The target is arginine decarboxylase from Betaproteobacteria.

Target sequence: MRFHFPIIIIDEDFRSENASGLGIRALAEAIEKEGMDVLGVTSYGDLSSFAQQQSRASAFILSIDDEEFTPGPELDPAVLNLRNFVEEIRYKNAEIPIFLHGETRTSRHIPNDILRELHGFIHMYEDTPEFIARHVVREAKTYLDSLPPPFFRALVHYAGMVPTPGTAPATPAASLF

Starting minibinder sequence: SEFLSQKERLMLKLLDAMMTNDIDELEKTIAQARAYSNGDDEDFEEMIEDAEEHVEYLKERRQ

Predicted starting complex, target first:
């Protein structure tokens, strides 16, 4: 299995043929060239869609698309969904790296309670995918190296297990949580 | 959760309890996992042992 400790990218354009989709997939490719697996998904979805992958994740890259500003970030559905997802991650895992990905002007609309939970903001147009990938992979590996040994071993055992024949979706089950 | 076997649910509960460092929930889940296990799955047994070591790690940090 390729997905031992994936970096999870959530971006609605991940499979799109537009410039945004090409850009985020170039980042995914650069991360893979740095030696980490990527799981790309297109939805912030309910949290149960990612439960098995969250247990094995080494970092999250969360895209936010806020091309039209609304008064107050709490009123923007994209920001509200981001808040809910970040809060769910942090309820269970205070240390896993979370990066936001988006245009630079979008960062100024992110509430402080979200910002304090982040390891960084990835600016779509300002850095090369290779530079970003090296940084993200380093933070992911630092996180994994920081885990208590029994917890890390438990993650390795869980990641190495294969669903039994006859039960399996070919992908992580979206409705498990 | 209908796709997860009881063993898989226990594995995720062990991981969640270790991730949150909740000693009481971890000990409870270890007991549930031990009661469920008949010893035939070496990976599952190793996860239970890792969880038990994590409990000891957490208790040492409290002291």
């Amino acid at each position: 299995m390729r997905f031992h400790f994936p970096i999870i990218i959530i971006d609605e354009d991940f499979r799109s043929e537009n410039a945004s989709g090409l850009g985020i997939r170039a980042l995914a490719e650069a991360i893979e060239k740095e030696g980490m697996d990527v799981l790309g998904v297109t939805s912030y979805g309910d949290l149960s869609s990612f439960a098995q992958q969250q247990s094995r994740a080494s970092a999250f890259i969360l895209s936010i698309d806020d091309e039209e500003f609304t008064p107050g970030p709490e009123l923007d559905p994209a920001v509200l969904n981001l808040r809910n997802f970040v809060e769910e991650i942090r309820y269970k895992n205070a240390e896993i790296p979370i990066f936001l990905h988006g245009e630079t002007r979008t960062s100024r609309h992110i509430p402080n309670d979200i910002l304090r939970e982040l390891h960084g903001f990835i600016h779509m147009y300002e850095d090369t995918p290779e530079f970003i990938a090296r940084h993200v992979v380093r933070e992911a590996k630092t996180y994994l190296d920081s885990l208590p040994p029994p917890f890390f071993r438990a993650l390795v055992h869980y990641a190495g297990m294969v669903p039994t024949p006859g039960t399996a979706p070919a992908t992580p089950a979206a409705s498990l949580f | 959760s209908e796709f997860l076997s009881q063993k898989e649910r226990l594995m995720l509960k062990l991981l969640d309890a270790m991730m949150t460092n909740d000693i009481d929930e971890l000990e409870k889940t270890i007991a549930q996992a031990r009661a469920y296990s008949n010893g035939d799955d070496e990976d599952f047994e190793e996860m239970i042992e890792d969880a038990e070591e994590h409990v000891e790690y957490l208790k040492e940090r409290r002291q």

All structures and outcomes here are computed, not measured, and real binding may differ.

The first variant carries Y57W, in binder helix 3, where Tyr57 rests against target Pro148. It is predicted to engage the target about as strongly as the starting design, which remains the incumbent, or best design so far. Trp57 meets the same proline, so the larger ring apparently adds little.

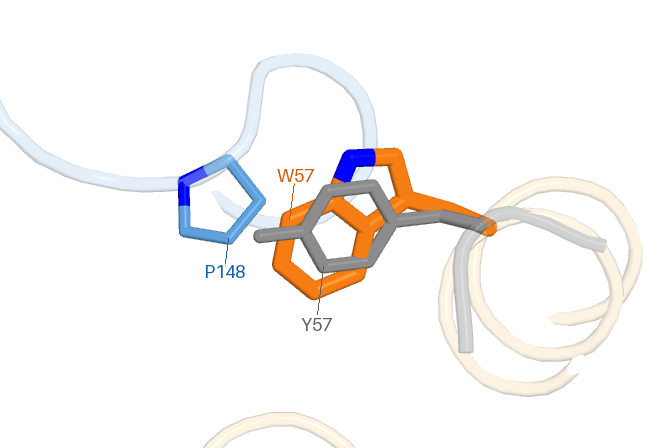
Y57W beside target Pro148, with the old side chain gray, the new one orange and the target blue. These views use one predicted model apiece and draw its polar contacts as dashes; the text counts only contacts that most of the models share.

E46M and M47E together alter helix 3, where Glu46 touches target His157 and Met47 lies against target His157 and Tyr158. This variant shows greatly reduced predicted binding. It cannot be placed reliably on the target, so its contacts are unknown. Burying a carboxylate in place of methionine could be costly, but the two substitutions cannot be judged separately.

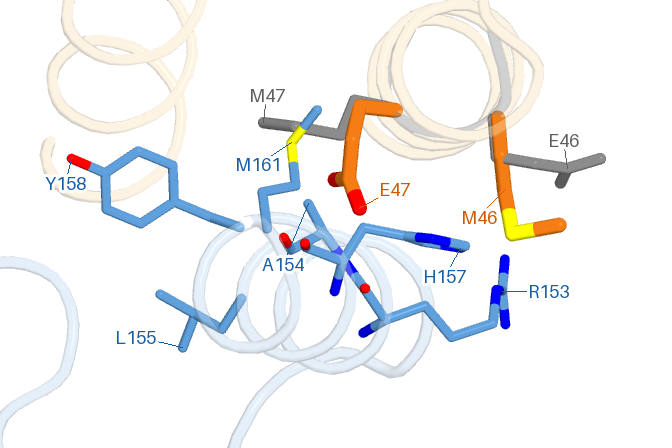
E46M and M47E overlaid on the incumbent's pose, near target His157, Tyr158 and Met161.

The next variant pairs M47E with L4Y, replacing both that methionine and a binder loop leucine that touches target Gln52. Following these substitutions, predicted binding is sharply reduced, again without a dependable pose. The shared M47E is the likely culprit, although it is never tested alone.

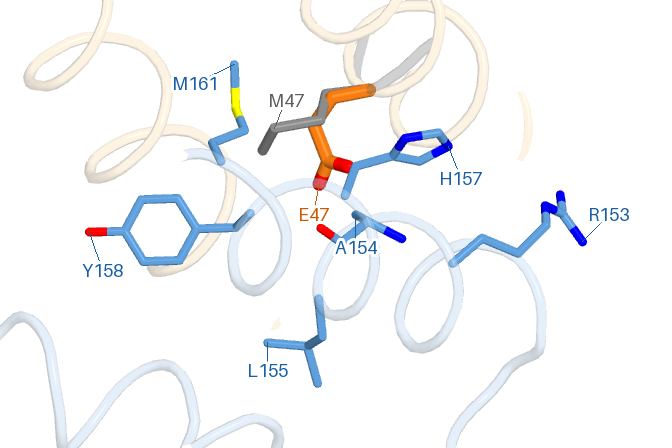
M47E overlaid on the incumbent's pose, near target Ala154, His157 and Tyr158.

E46A trims the binder glutamate lying against target His157 to a methyl group. The variant is expected to engage the target about as strongly as the incumbent and is not kept. Ala46 still reaches the histidine, suggesting that this contact needs no negative charge.

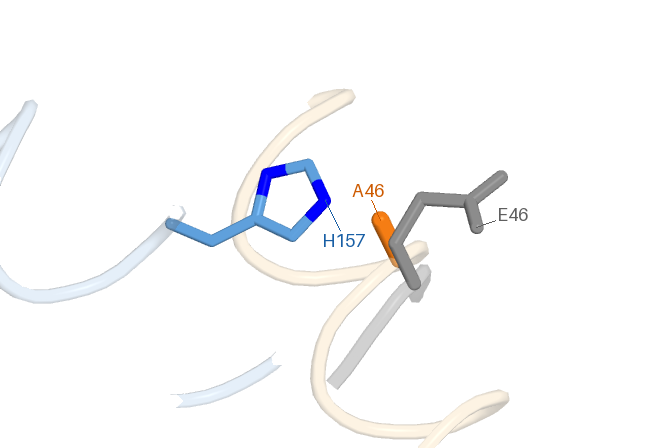
E46A beside target His157.

M11I and M19A replace two methionines in binder helix 1. Met11 contacts target Tyr158 and Met161, while Met19 contacts target Lys92, Asn93 and Phe151. The variant shows improved predicted binding and becomes the incumbent. Ile11 retains both partners, whereas Ala19 keeps only Phe151. A small residue may sit more easily beside the target's Asn93 loop, or isoleucine may pack with less flexibility to lose. Neither substitution can be credited alone.

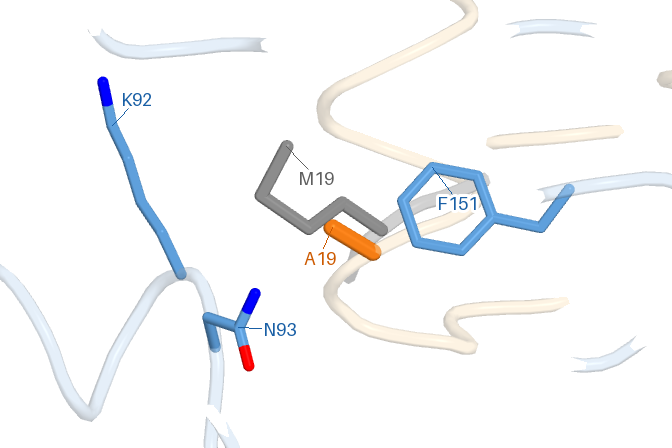
M19A among target Lys92, Asn93 and Phe151.

E53T replaces a helix 3 glutamate that leans on target Pro150 and forms a salt bridge with target Arg153. Following this substitution, modelled binding is greatly reduced. No reliable complex emerges, plausibly because short, neutral threonine cannot preserve the charge pair.

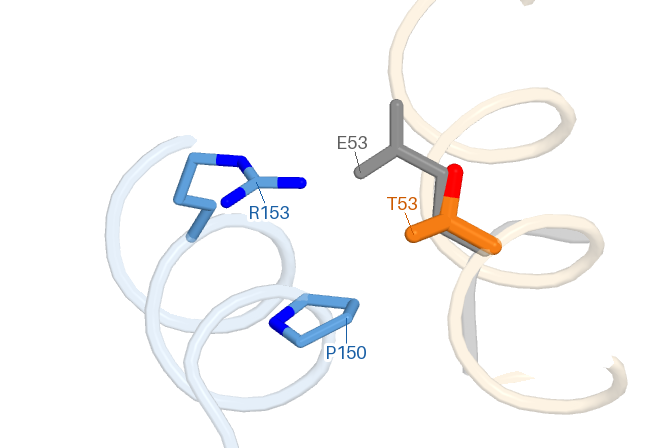
E53T overlaid on the incumbent's pose, with target Pro150 and Arg153.

D16A removes a charge from helix 1. Binder Asp16 forms a salt bridge with target Lys92 in the starting design but only grazes it in the incumbent. The variant is predicted to engage the target more strongly, and D16A is carried forward with M11I and M19A. Ala16 also just brushes the lysine, but binder Thr20 now meets target Asn93, and binder Asp50 gains a hydrogen bond to target His157. Alanine favors helices much more than aspartate does, so it may steady helix 1 at the cost of a little-used charge.

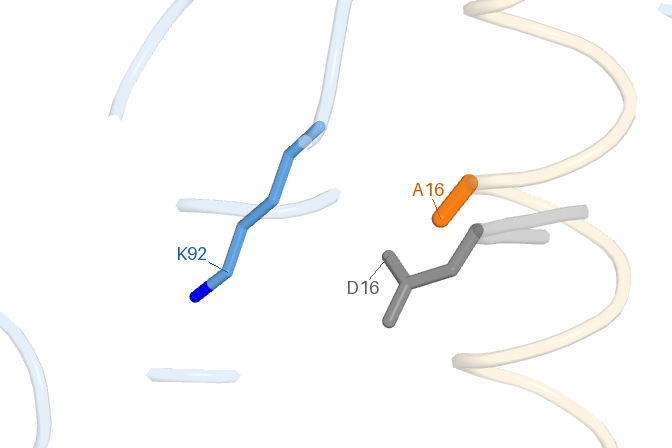
D16A beside target Lys92.

E53Q turns the binder glutamate that contacts target Pro150 and pairs with Arg153 into an amide. The variant shows much weaker predicted binding, and its placement is uncertain. Glutamine keeps roughly the size and shape of glutamate, so this result and E53T together point to a need for the negative charge.

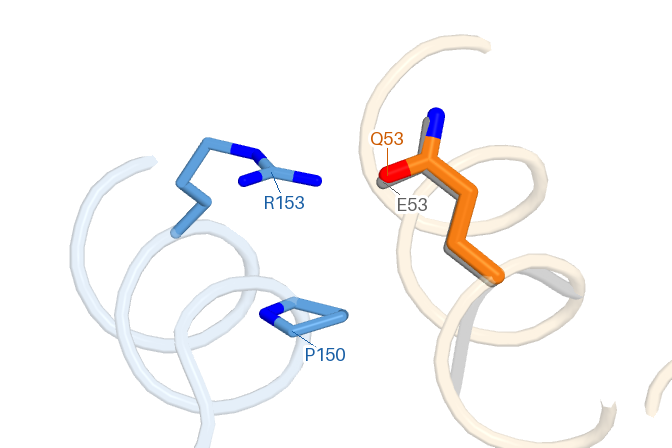
E53Q overlaid on the incumbent's pose, with target Pro150 and Arg153.

E46R and Y57R put arginines in helix 3, where Glu46 touches target His157 and Tyr57 touches target Pro148. Following these substitutions, computed binding is severely reduced, with no trustworthy pose to inspect. Added positive charge may repel target Arg153, and losing the ring against the proline may also matter, but these effects cannot be separated.

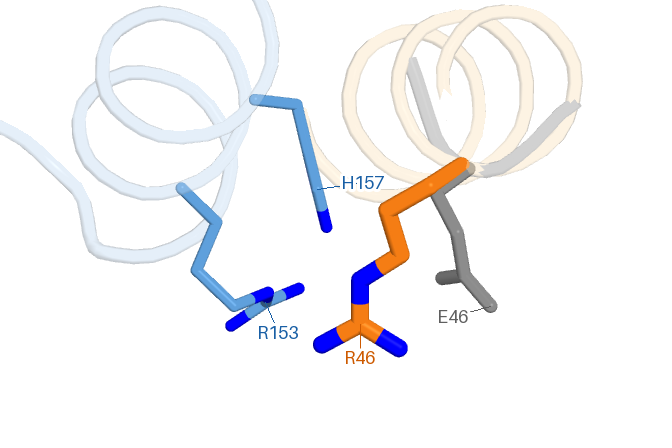
E46R overlaid on the incumbent's pose, with target Arg153 and His157.

E46Y swaps the binder glutamate beside target His157 for an aromatic residue. The variant is predicted to engage the target far less strongly than the incumbent and has no well-defined placement. Since alanine is tolerated here, the bulky ring is a likelier cause than the lost charge.

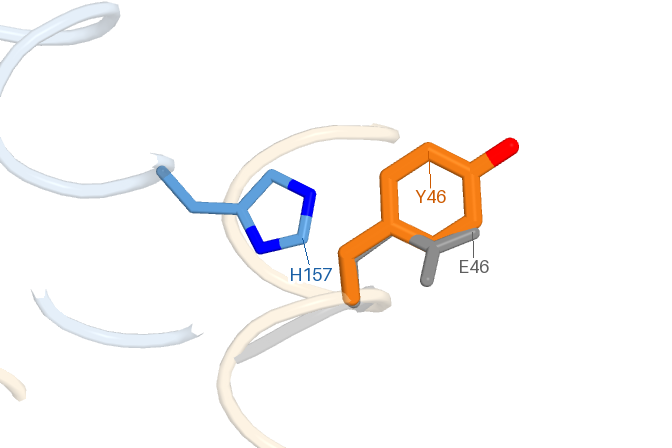
E46Y overlaid on the incumbent's pose, beside target His157.

D50N neutralizes Asp50 in binder helix 3. This aspartate touches target Pro150, Arg153 and Ala154, forms a salt bridge with Arg153, and hydrogen-bonds to the target's Ala154 backbone and His157. The variant shows improved predicted binding and becomes the incumbent.

Asn50 still lies against Arg153 and Ala154 but gives up the other interactions. Elsewhere, binder Glu8 gains packing and a hydrogen bond with target Tyr158, binder Asp43 hydrogen-bonds to target His157, and binder Ile11 loses target Met161. The local contacts do not explain the gain. An amide may cost less to remove from water than a carboxylate, particularly when binder Glu53 already pairs with the arginine.

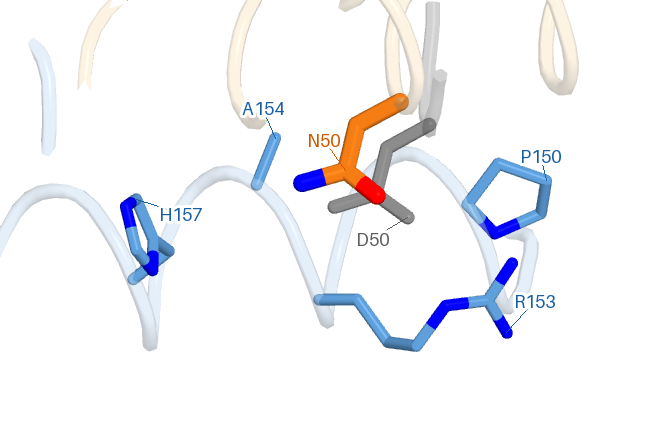
D50N among target Pro150, Arg153, Ala154 and His157.

E8R reverses the charge of a helix 1 glutamate that packs against and hydrogen-bonds to target Gln52 and Tyr158. Following this substitution, predicted binding is reduced. Arg8 finds no lasting contact, probably because its side chain cannot replace glutamate as a hydrogen bond acceptor.

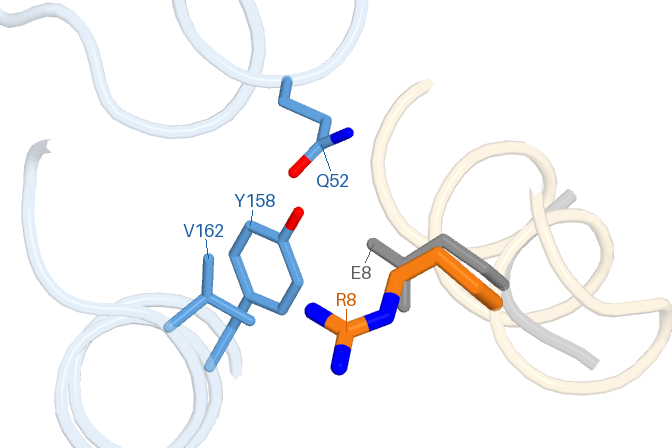
E8R near target Gln52, Tyr158 and Val162.

A19L enlarges binder Ala19, which now touches target Asn93 and Phe151 and shares a backbone-to-backbone hydrogen bond with target Ala94. The variant is expected to engage the target far less strongly than the incumbent. Leu19 contacts target Lys92, Asn93 and Phe151, as the original methionine does, but the backbone bond is gone. Binder Glu8 loses its hydrogen bonds and its packing against target Tyr158, although binder Asp43 gains packing against target His157. A larger side chain probably holds the backbones apart and shifts helix 1.

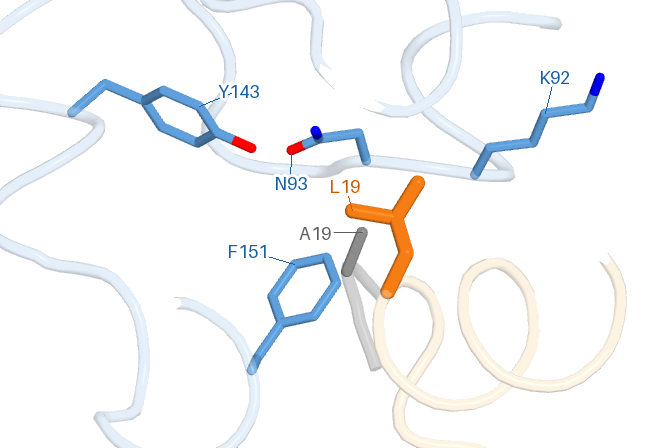
A19L among target Lys92, Asn93, Tyr143 and Phe151.

Another variant combines A19L with Y57K, replacing both the binder alanine beside the target's Asn93 loop and the binder tyrosine on target Pro148. It shows greatly reduced predicted binding and cannot be positioned with confidence. A19L alone is enough for a large loss, so little can be concluded about the lysine.

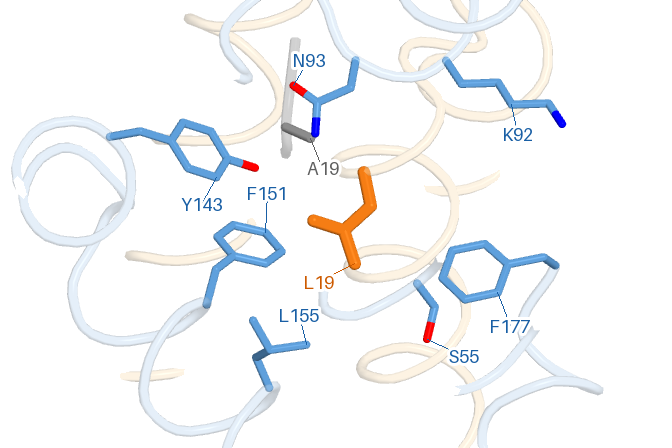
A19L with surrounding target residues, including Lys92, Asn93 and Phe151.

L4M changes a binder loop leucine that now only skims target Gln52. Following this substitution, predicted binding is essentially unaltered, and the incumbent stays. Met4 makes similarly faint contact with target Ala51, suggesting a peripheral position.

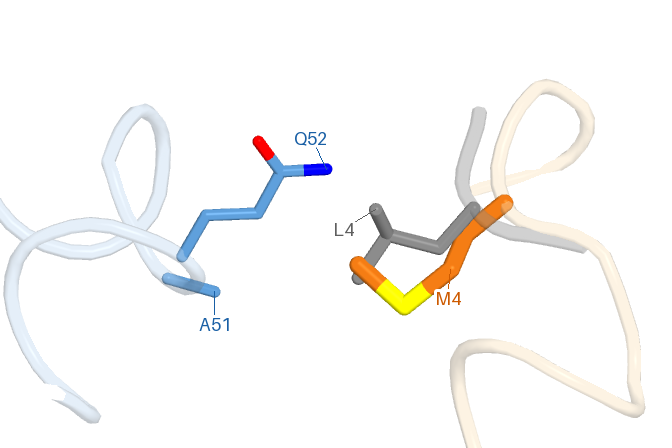
L4M near target Ala51 and Gln52.

M18I replaces the helix 1 methionine nestled against target Phe151 and Ala154. The variant is predicted to engage the target far less strongly than the incumbent, and no dependable complex results. Isoleucine is also hydrophobic, but it branches next to the backbone and may not fit where slender, flexible methionine does.

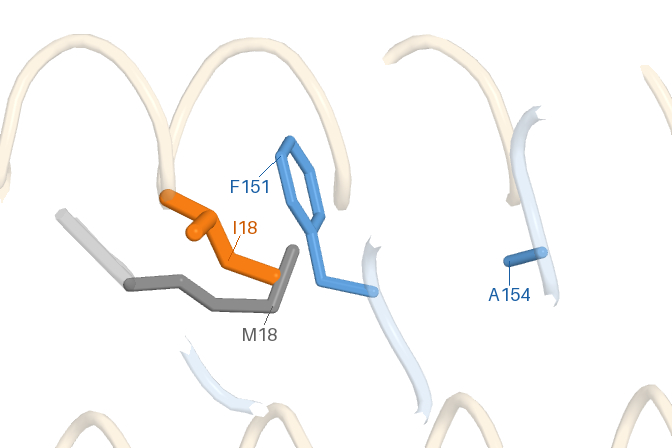
M18I beside target Phe151 and Ala154.

E46D shortens the binder glutamate against target His157 while keeping its charge. The variant shows reduced predicted binding. Asp46 still touches the histidine, but binder Glu8 loses its hydrogen bond to target Gln52. Shortness alone is an unlikely cause, given that alanine is tolerated. Aspartate's poor helix propensity, or a charge held closer to the backbone, may disturb the fit.

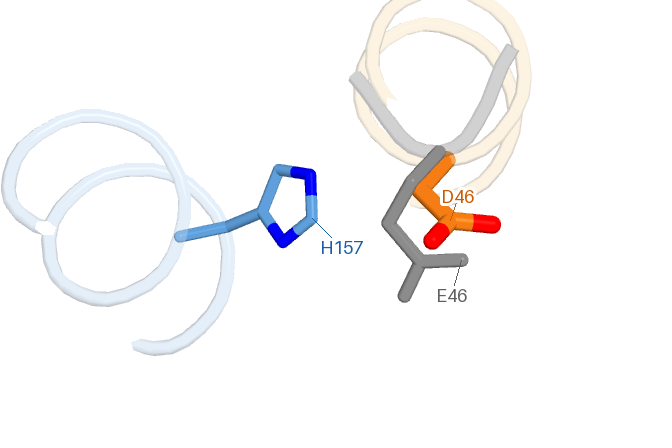
E46D beside target His157.

The best design overall carries M11I, D16A, M19A and D50N. It is predicted to bind far better than the starting design, with a confidently modelled interface.

Final sequence: SEFLSQKERLILKLLAAMATNDIDELEKTIAQARAYSNGDDEDFEEMIENAEEHVEYLKERRQ

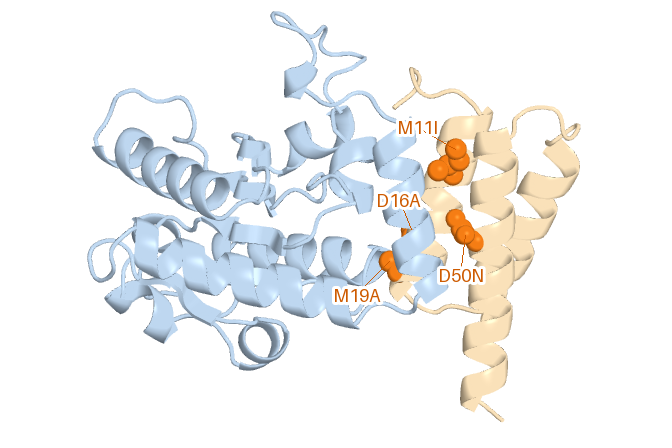
The final complex, with the target pale blue, the binder pale orange and the side chains that differ from the start as orange spheres.

The predictions favor a binder that lays two helices across the target's Pro148 to Met161 stretch. Binder Ile11, Leu12, Leu15, Met18 and Met47 supply a nonpolar core against target Phe151, Ala154 and Tyr158, with methionine preferred over isoleucine at position 18. At the edge, either tyrosine or tryptophan at binder position 57 suits target Pro148. Small residues are favored at binder positions 16 and 19, the latter apparently letting the backbone approach target Ala94.

Charge is favored selectively. Binder Glu53 pairs with target Arg153 and binder Glu8 accepts hydrogen bonds from target Gln52 and Tyr158, whereas binder position 50 does better with neutral asparagine. Binder position 46 accepts glutamate or alanine. In the binder, the predictions argue against neutralizing Glu53, reversing the charge of Glu8, enlarging Ala19, placing tyrosine or aspartate at position 46 and, less certainly, putting a carboxylate at position 47.